The surface this binder covers is a helix of the target, together with a neighbouring strand and nearby loops, where hydrophobic side chains lie among polar and charged ones. The target is a NUDIX domain-containing protein from Brevibacillus. The binder is a helical minibinder of 87 residues that meets it with its first and third helices. All structures and binding outcomes here are computed from modelled interfaces, not measured.

Target sequence: MYAFSDDFGLPVQLTFDPDEYRLHPAGHVLILPFYDGKLLFTRHRSRGVELPGGKIEPGESSLAAAVREVYEETGAVLEGIERIGQYTLAGGQRKDIYIAKVLTYAATPSGSDVTETVLFDTIPRDIKSDGQFSRILRDDVYPRTLERALLHPFAAPSVRS

Starting binder sequence: SKRERDEELAKEALRIFIKLAVILAKARHMDPSNEEEIDRTEEELRRVAREMAGSEAKMSKEAYDILEDAFRTLEEVKREYREARRR

Predicted complex (target, then binder):
């Protein structure tokens, strides 16, 4: 249960409680894909560095949209994916939040406005004033969601044995 | 144990669903999967469904929801494949 303001001073509500995020359908998804313990970002042609996401299509489940969006934007083959939260923007738009475990991905995905995938050696934490990141990612949703995601097994580095 | 088996079945259902969702995305973007891949994926889905139905312990609601989504996605994949063949 988090309530804060976005860059325009408008209210945002964020929940990680399943009893809350299962109550209301979302119209969009946001995915935090982890590859070997690192967070897999996309570079949008005009907006900058951001996370995979997008609109849920008519007749498509939220989970299907999450798998589709991450595939389209990163070429990722997933080992797993799980809804962990939801946030609501001013005006009522809702976005489901997913964490995913990535097996492989494309360095230069095709068929989208994404020009490349991006991995940082250290997962970025303080991005609100960092201009390389897309403005839509630079609010309190990202740092709060990242804190929660890092506790999830999908965020752990791969075990080689 | 039966709990470990049920957890593995749920993971299999999720993996099959992920595969079907990617196949569907390919079909809609004119990047088709081959027919053999679709048939094999359907066989895997039906096997998992039978094993889940035969389980003495009830699987979680999430597992059943994923299975339902997988069958719905398979029907959409078949529809898209039939439409692509008409072109």
């Amino acid at each position: 249960m988090y309530a804060f303001s976005d860059d325009f001073g408008l209210p945002v509500q964020l929940t990680f409680d399943p009893d809350e995020y299962r109550l209301h359908p979302a119209g969009h998804v946001l995915i935090l894909p982890f590859y070997d313990g690192k967070l897999l970002f996309t570079r949008h042609r005009s907006r900058g560095v951001e996370l995979p996401g997008g609109k849920i299509e008519p007749g498509e489940s939220s989970l299907a949209a999450a798998v589709r969006e991450v595939y389209e934007e990163t070429g990722a083959v997933l080992e797993g994916i799980e809804r962990i939260g939801q946030y609501t923007l001013a005006g009522g738009q809702r976005k489901d939040i997913y964490i995913a475990k990535v097996l492989t991905y494309a360095a230069t995905p095709s068929g989208s406005d994404v020009t490349e995938t991006v991995l940082f050696d250290t997962i970025p934490r303080d991005i609100k004033s960092d201009g390389q990141f897309s403005r839509i990612l630079r609010d309190d949703v990202y740092p709060r969601t990242l804190e929660r995601a890092l506790l999830h097994p999908f965020a752990a580095p791969s075990v080689r044995s | 144990s039966k709990r470990e088996r049920d957890e593995e079945l749920a993971k299999e259902a999720l993996r099959i669903f992920i595969k079907l969702a990617v196949i569907l995305a390919k079909a809609r973007h004119m990047d088709p999967s081959n027919e053999e891949e679709i048939d094999r994926t359907e066989e895997e889905l039906r096997r998992v469904a039978r094993e889940m139905a035969g389980s003495e312990a009830k699987m979680s609601k999430e597992a059943y929801d994923i299975l339902e989504d997988a069958f719905r996605t398979l029907e959409e994949v078949k529809r898209e494949y039939r439409e692509a063949r008409r072109r």

Each round mutates the working design, meaning the best design so far, and is judged against it.

Round 1 pairs p.His29Lys with p.Asp69Gln. Binder His29, on the first helix, packs against and hydrogen-bonds to target Glu72, while Asp69, on the third, grazes target Ser61. Predicted binding improves over the starting design, and both mutations are kept. Lys29 still rests against Glu72, without the hydrogen bond, and Gln69 forms one to Ser61. Either change could be responsible, since they arrive together.

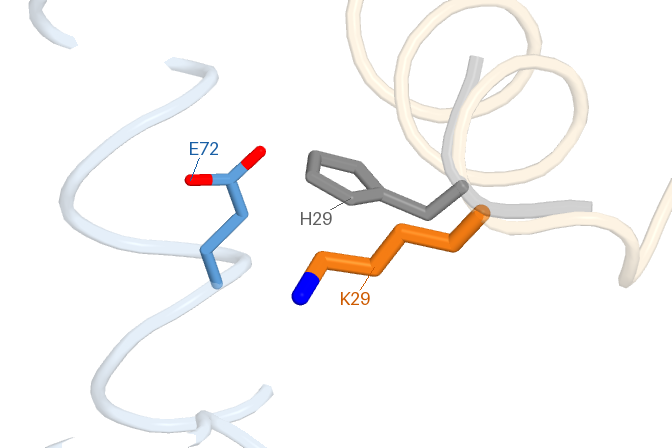
The p.His29Lys site beside target Glu72, with the old side chain in gray, the new one in orange and the target in blue. Here and below, any dashes link polar atoms that lie close in one sampled model; the discussion ignores those that don't recur across predictions.

Round 2 makes p.Phe17Leu and p.Glu62Ala. Phe17, on the binder's first helix, lies against target Leu63 and Ala64, and Glu62, on the third, forms a salt bridge with target Arg22. The variant is expected to lose affinity and is set aside. Leu17 reaches only Leu63, Ala62 has no stable partner, and binder Arg28 comes close to the like-charged target Arg68. These costs probably outweigh the new packing of binder Gln69 and Arg72 against target Ser61.

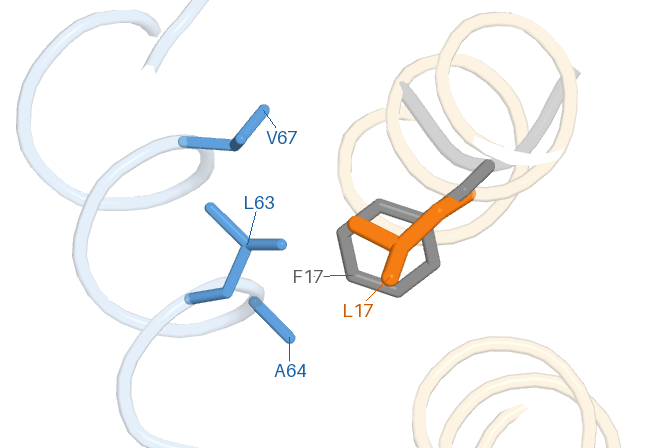
The p.Phe17Leu site with target Leu63, Ala64 and Val67.

Round 3 combines p.Ala21Asp, p.Val22Ile and p.Ile66Leu. Binder Ala21 sits against target Val67 and Val22 against target Tyr71, while Ile66 just brushes target Leu63. Against the working design, the trio likely loses on binding by a wide margin. The model cannot place this binder reliably, so there are no contacts to read. Aspartate is the natural suspect, because burying a charge against valine is costly and the other two swaps are conservative.

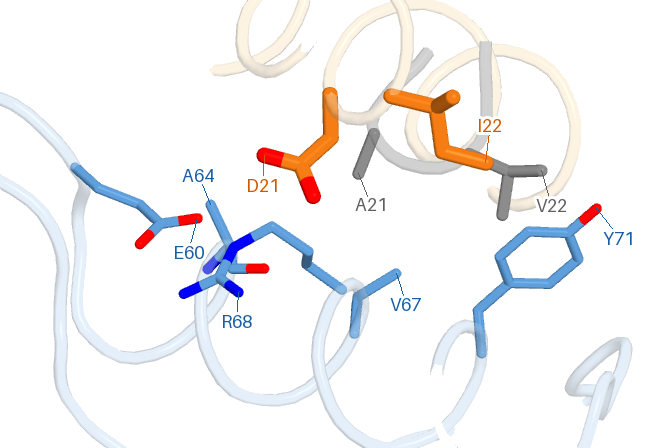
The p.Ala21Asp and p.Val22Ile sites with target Glu60, Ala64, Val67, Arg68 and Tyr71.

Round 4 makes p.Ile66Ala alone, at the third-helix position that lightly touches target Leu63. With this mutation, affinity is predicted to decrease. Ala66 makes no lasting contact with the target. Even a glancing hydrophobic contact may be worth having, or isoleucine may help support the binder's own helices.

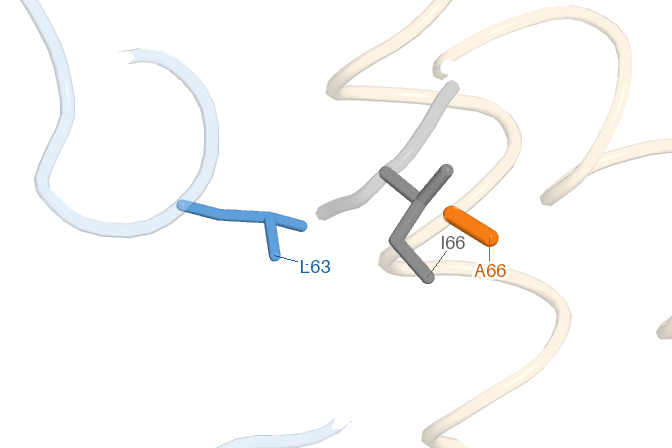
The p.Ile66Ala site with target Leu63.

Round 5 makes two changes to the first helix, p.Lys26Gln and p.Lys29Val. These binder lysines lie against target Tyr71 and Glu72, respectively. The computed outcome for binding is a steep decline. Gln26 stays on Tyr71 and adds a hydrogen bond to it, but Val29 loses touch with the target. Shorter reach and the removal of two positive charges near a glutamate are both plausible causes. Notice that an extra hydrogen bond does not guarantee a better design.

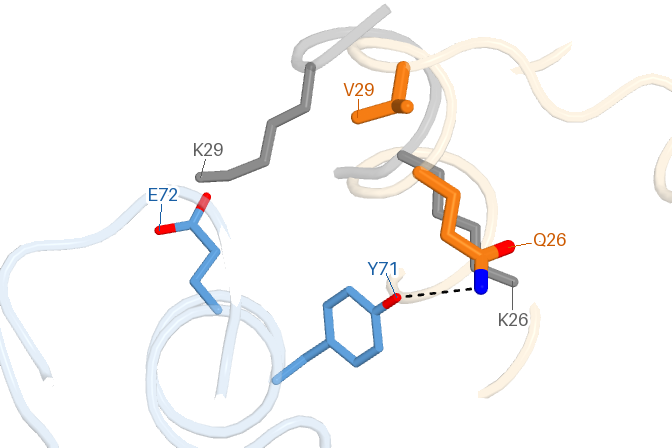
The p.Lys26Gln and p.Lys29Val sites with target Tyr71 and Glu72.

Round 6 brings p.Leu14Ala, p.Ala21Arg and p.Glu62Lys. Binder Leu14 skims target Leu63, Gly80 and Ile81, Ala21 meets target Val67, and Glu62 pairs with target Arg22. The predicted verdict is a heavy loss. No dependable bound arrangement emerges. Each mutation has a possible cost: Ala14 removes hydrophobic surface, Arg21 puts a bulky charge against valine, and Lys62 would turn an attraction into a repulsion.

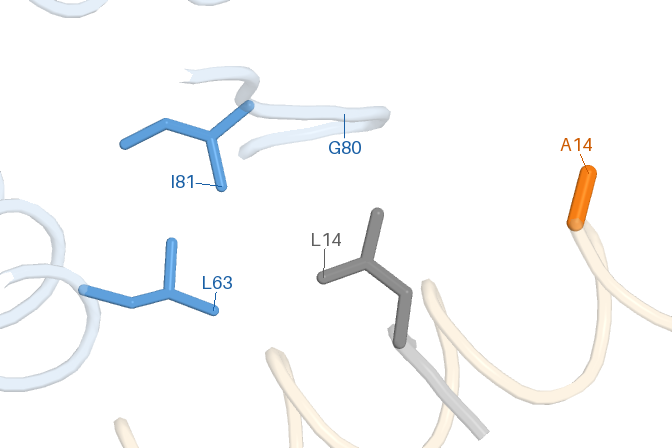
The p.Leu14Ala site with target Leu63, Gly80 and Ile81, with the variant laid onto the earlier design's pose.

Round 7 is the reversion p.Lys29His, replacing the lysine that rests on target Glu72. Modelled binding deteriorates relative to the working design. The restored histidine finds no stable contact, although it had one in the starting design. Because binder Gln69 stays in place, this comparison suggests that Lys29 contributes in its own right, perhaps through its longer, more flexible chain.

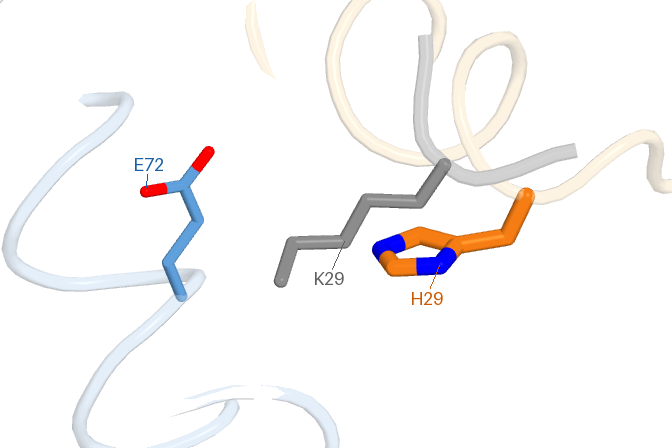
The p.Lys29His site with target Glu72.

Round 8 joins p.Phe17Leu, p.Lys29Glu and p.Glu62Tyr. In the working design, Phe17 covers target Leu63 and Ala64, Lys29 meets target Glu72, and Glu62 bridges to target Arg22. The variant is predicted to lose a great deal of affinity. Its placement on the target is uncertain, so we can only reason from chemistry. It gives up the ring at position 17 and the salt bridge, and it may set one glutamate against another.

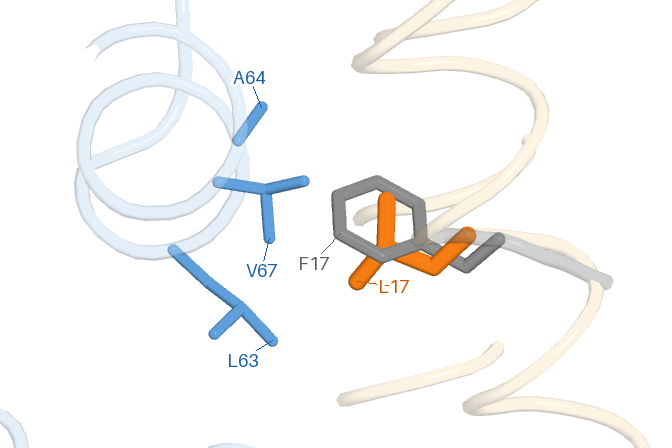
The p.Phe17Leu mutation beside target Leu63, Ala64 and Val67.

Round 9 tries p.Phe17Ile with p.Arg72Asn. Binder Phe17 contacts target Leu63 and Ala64, whereas binder Arg72, on the third helix, has no regular partner on the target. Against the working design, this pair likely loses badly on binding. Ile17 holds only Leu63, and Asn72 remains unengaged. The binder shifts, its Gln69 loses the hydrogen bond to target Ser61, and its Arg28 approaches target Arg68. The resemblance to round 2 suggests that the phenyl ring helps seat the binder, though Phe17 has not been changed alone.

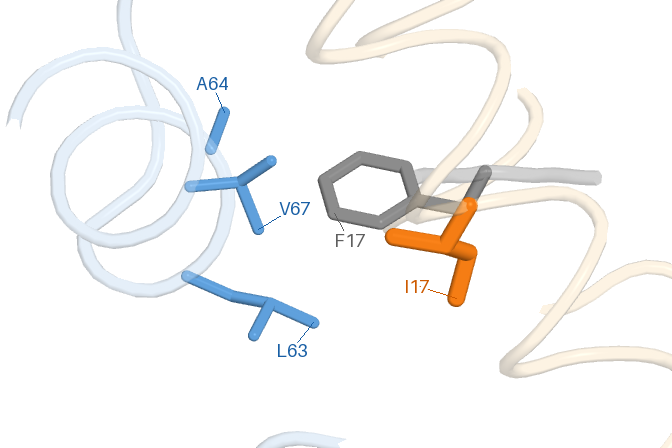
The p.Phe17Ile site with target Leu63, Ala64 and Val67.

Round 10 makes p.Gln69Tyr, where the glutamine hydrogen-bonds to Ser61 in a target loop. With tyrosine here, affinity is expected to fall. The ring leans on Ser61, but the hydrogen bond is gone. A small polar serine seems better matched by a flexible amide than by aromatic bulk.

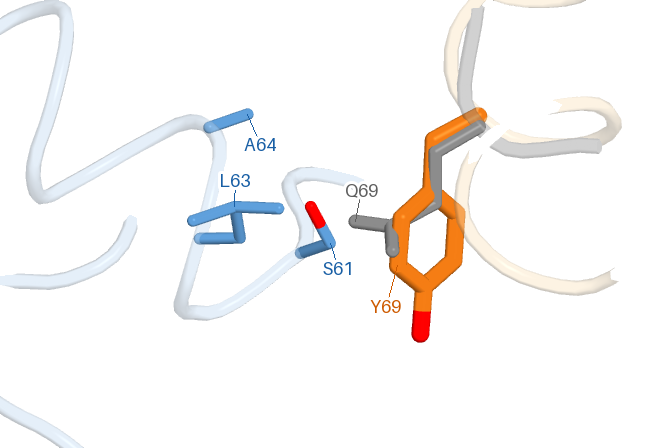
The p.Gln69Tyr site with target Ser61, Leu63 and Ala64.

Round 11 makes one change, p.Ala21Val, where the alanine touches only target Val67. The predicted outcome for binding is a large improvement, and Val21 enters the working design. It keeps Val67 and also reaches target Ala64 and Arg68. Its two extra methyl groups probably fill space along the target helix that alanine leaves open, without the charge that aspartate or arginine brings.

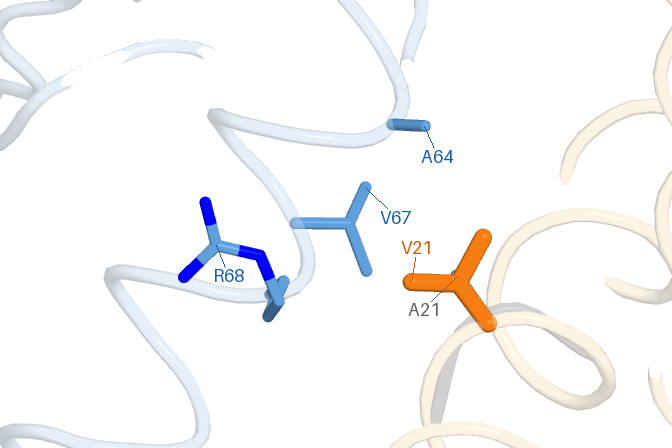
The p.Ala21Val site with target Ala64, Val67 and Arg68.

Round 12 applies p.Lys26Glu to the updated working design, in which Lys26 lies along target Tyr71. The computed verdict is a large loss. Glu26 retains that packing and hydrogen-bonds to the tyrosine, yet binder Lys29 comes away from target Glu72. Charge reversal is a likely cause, since the new carboxylate may repel Glu72 or draw Lys29 aside. As in round 5, a hydrogen bond to Tyr71 does not compensate.

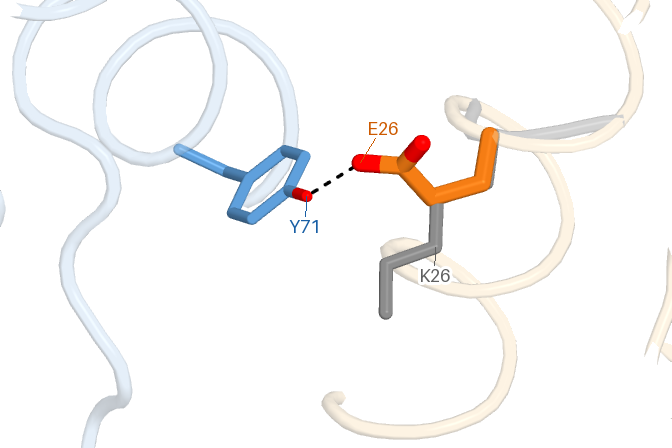
The p.Lys26Glu site with target Tyr71.

Round 13 groups p.Lys26Glu, p.Gln69Asp and p.Arg85Ala. Binder Lys26 rests on target Tyr71, Gln69 bonds to target Ser61, and Arg85 has no consistent target contact. Predicted binding deteriorates sharply. Glu26 again packs and hydrogen-bonds at Tyr71, while binder Lys29 leaves target Glu72. Asp69 keeps the bond to Ser61, Ala85 stays out of contact, and binder Ile66 settles onto target Leu63. Glu26 could account for the loss by itself, so we learn little about the other two.

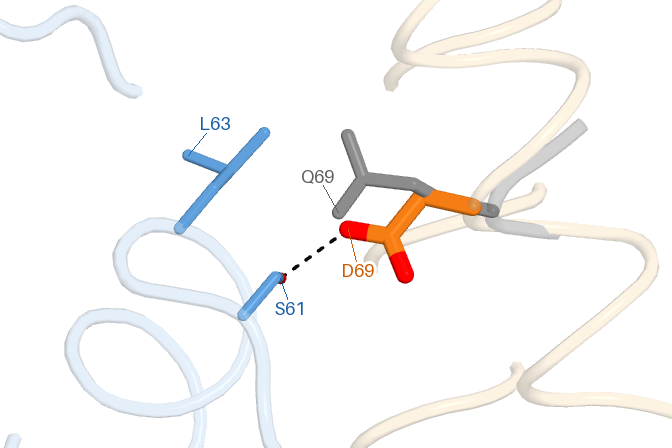
The p.Gln69Asp site with target Ser61 and Leu63.

Round 14 makes p.Lys29Met, again at the lysine lying against target Glu72. The variant is expected to keep about the same affinity, and the working design retains lysine. Met29 only grazes target Tyr71, so the contacts do not explain the tie. Apparently neither a positive charge here nor the Glu72 contact is essential, and a long, flexible side chain may be enough.

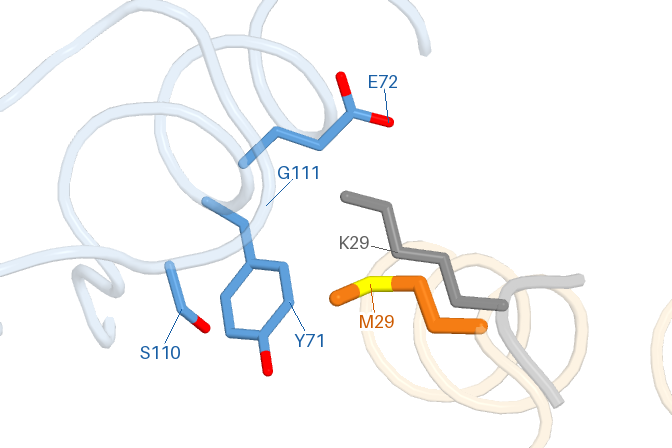
The p.Lys29Met site with target Tyr71, Glu72, Ser110 and Gly111.

Round 15 combines p.Val22Ile, p.Ala25Val and p.Ala84Leu. Binder Val22 and Ala25 both sit against target Tyr71, while Ala84, on the third helix, makes no stable target contact. Against the working design, the trio likely wins on binding, and all three are kept. Ile22 stays on Tyr71, Val25 spans target Arg68 and Tyr71, and Leu84 remains off the interface. Binder Leu14 now rests on target Ile81, while Lys26 and Lys29 give up their packing on target Tyr71 and Glu72. Fuller hydrophobic packing along the first helix is a reasonable explanation, but no single mutation can take the credit.

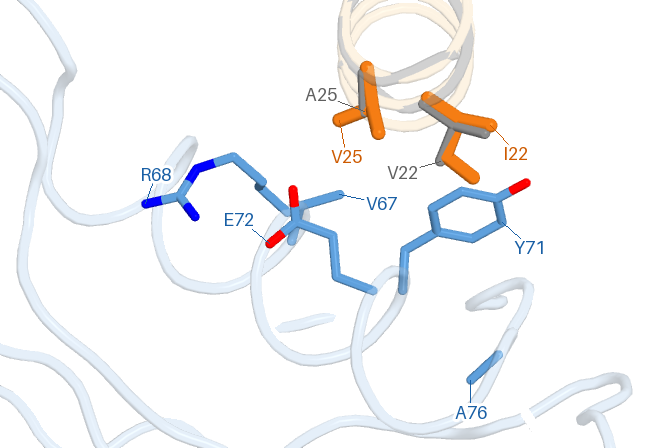
The p.Ala25Val and p.Val22Ile sites with target Val67, Arg68, Tyr71, Glu72 and Ala76.

The design from round 15 is the best overall. It carries p.Ala21Val, p.Val22Ile, p.Ala25Val, p.His29Lys, p.Asp69Gln and p.Ala84Leu. It is predicted to bind far better than the starting design, and its interface is modelled with confidence.

Final binder sequence: SKRERDEELAKEALRIFIKLVIILVKARKMDPSNEEEIDRTEEELRRVAREMAGSEAKMSKEAYDILEQAFRTLEEVKREYRELRRR

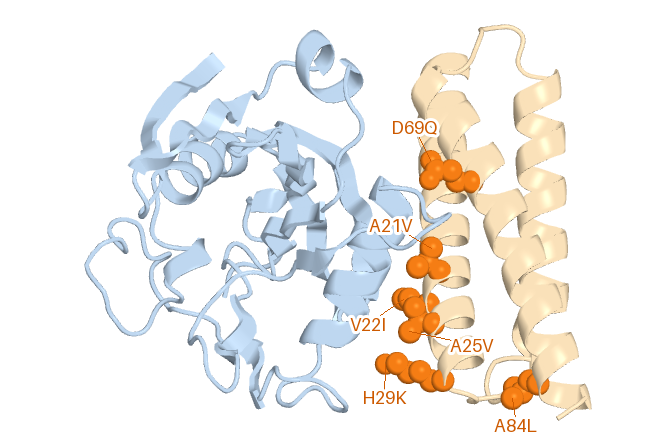
The whole final complex, with the target in pale blue, the binder in pale orange and the side chains that differ from the start as orange spheres.

What the predictions favor against this target is a continuous hydrophobic stripe on the binder's first helix. Leu14 and Ile18 cover target Ile81, with Ile18 also reaching Val67 and Leu78, and an aromatic Phe17 spans target Leu63 and Ala64. Compact branched side chains at binder positions 21, 22 and 25 fit against target Ala64, Val67, Arg68 and Tyr71, and valine at 21 is the clearest single gain. On the third helix, the favored residues are glutamate at 62 for target Arg22, glutamine at 69 for target Ser61, and isoleucine rather than alanine at 66. At the edge of the stripe, the predictions prefer lysine at 26 and either lysine or methionine at 29.

The clearest things to avoid, each tested alone, are glutamate at binder position 26, histidine at 29, alanine at 66 and tyrosine at 69. The predictions also disfavor designs that put a charge at 21, replace the ring at 17 with leucine or isoleucine, or remove the acid at 62, although that evidence comes from mutations made in combination.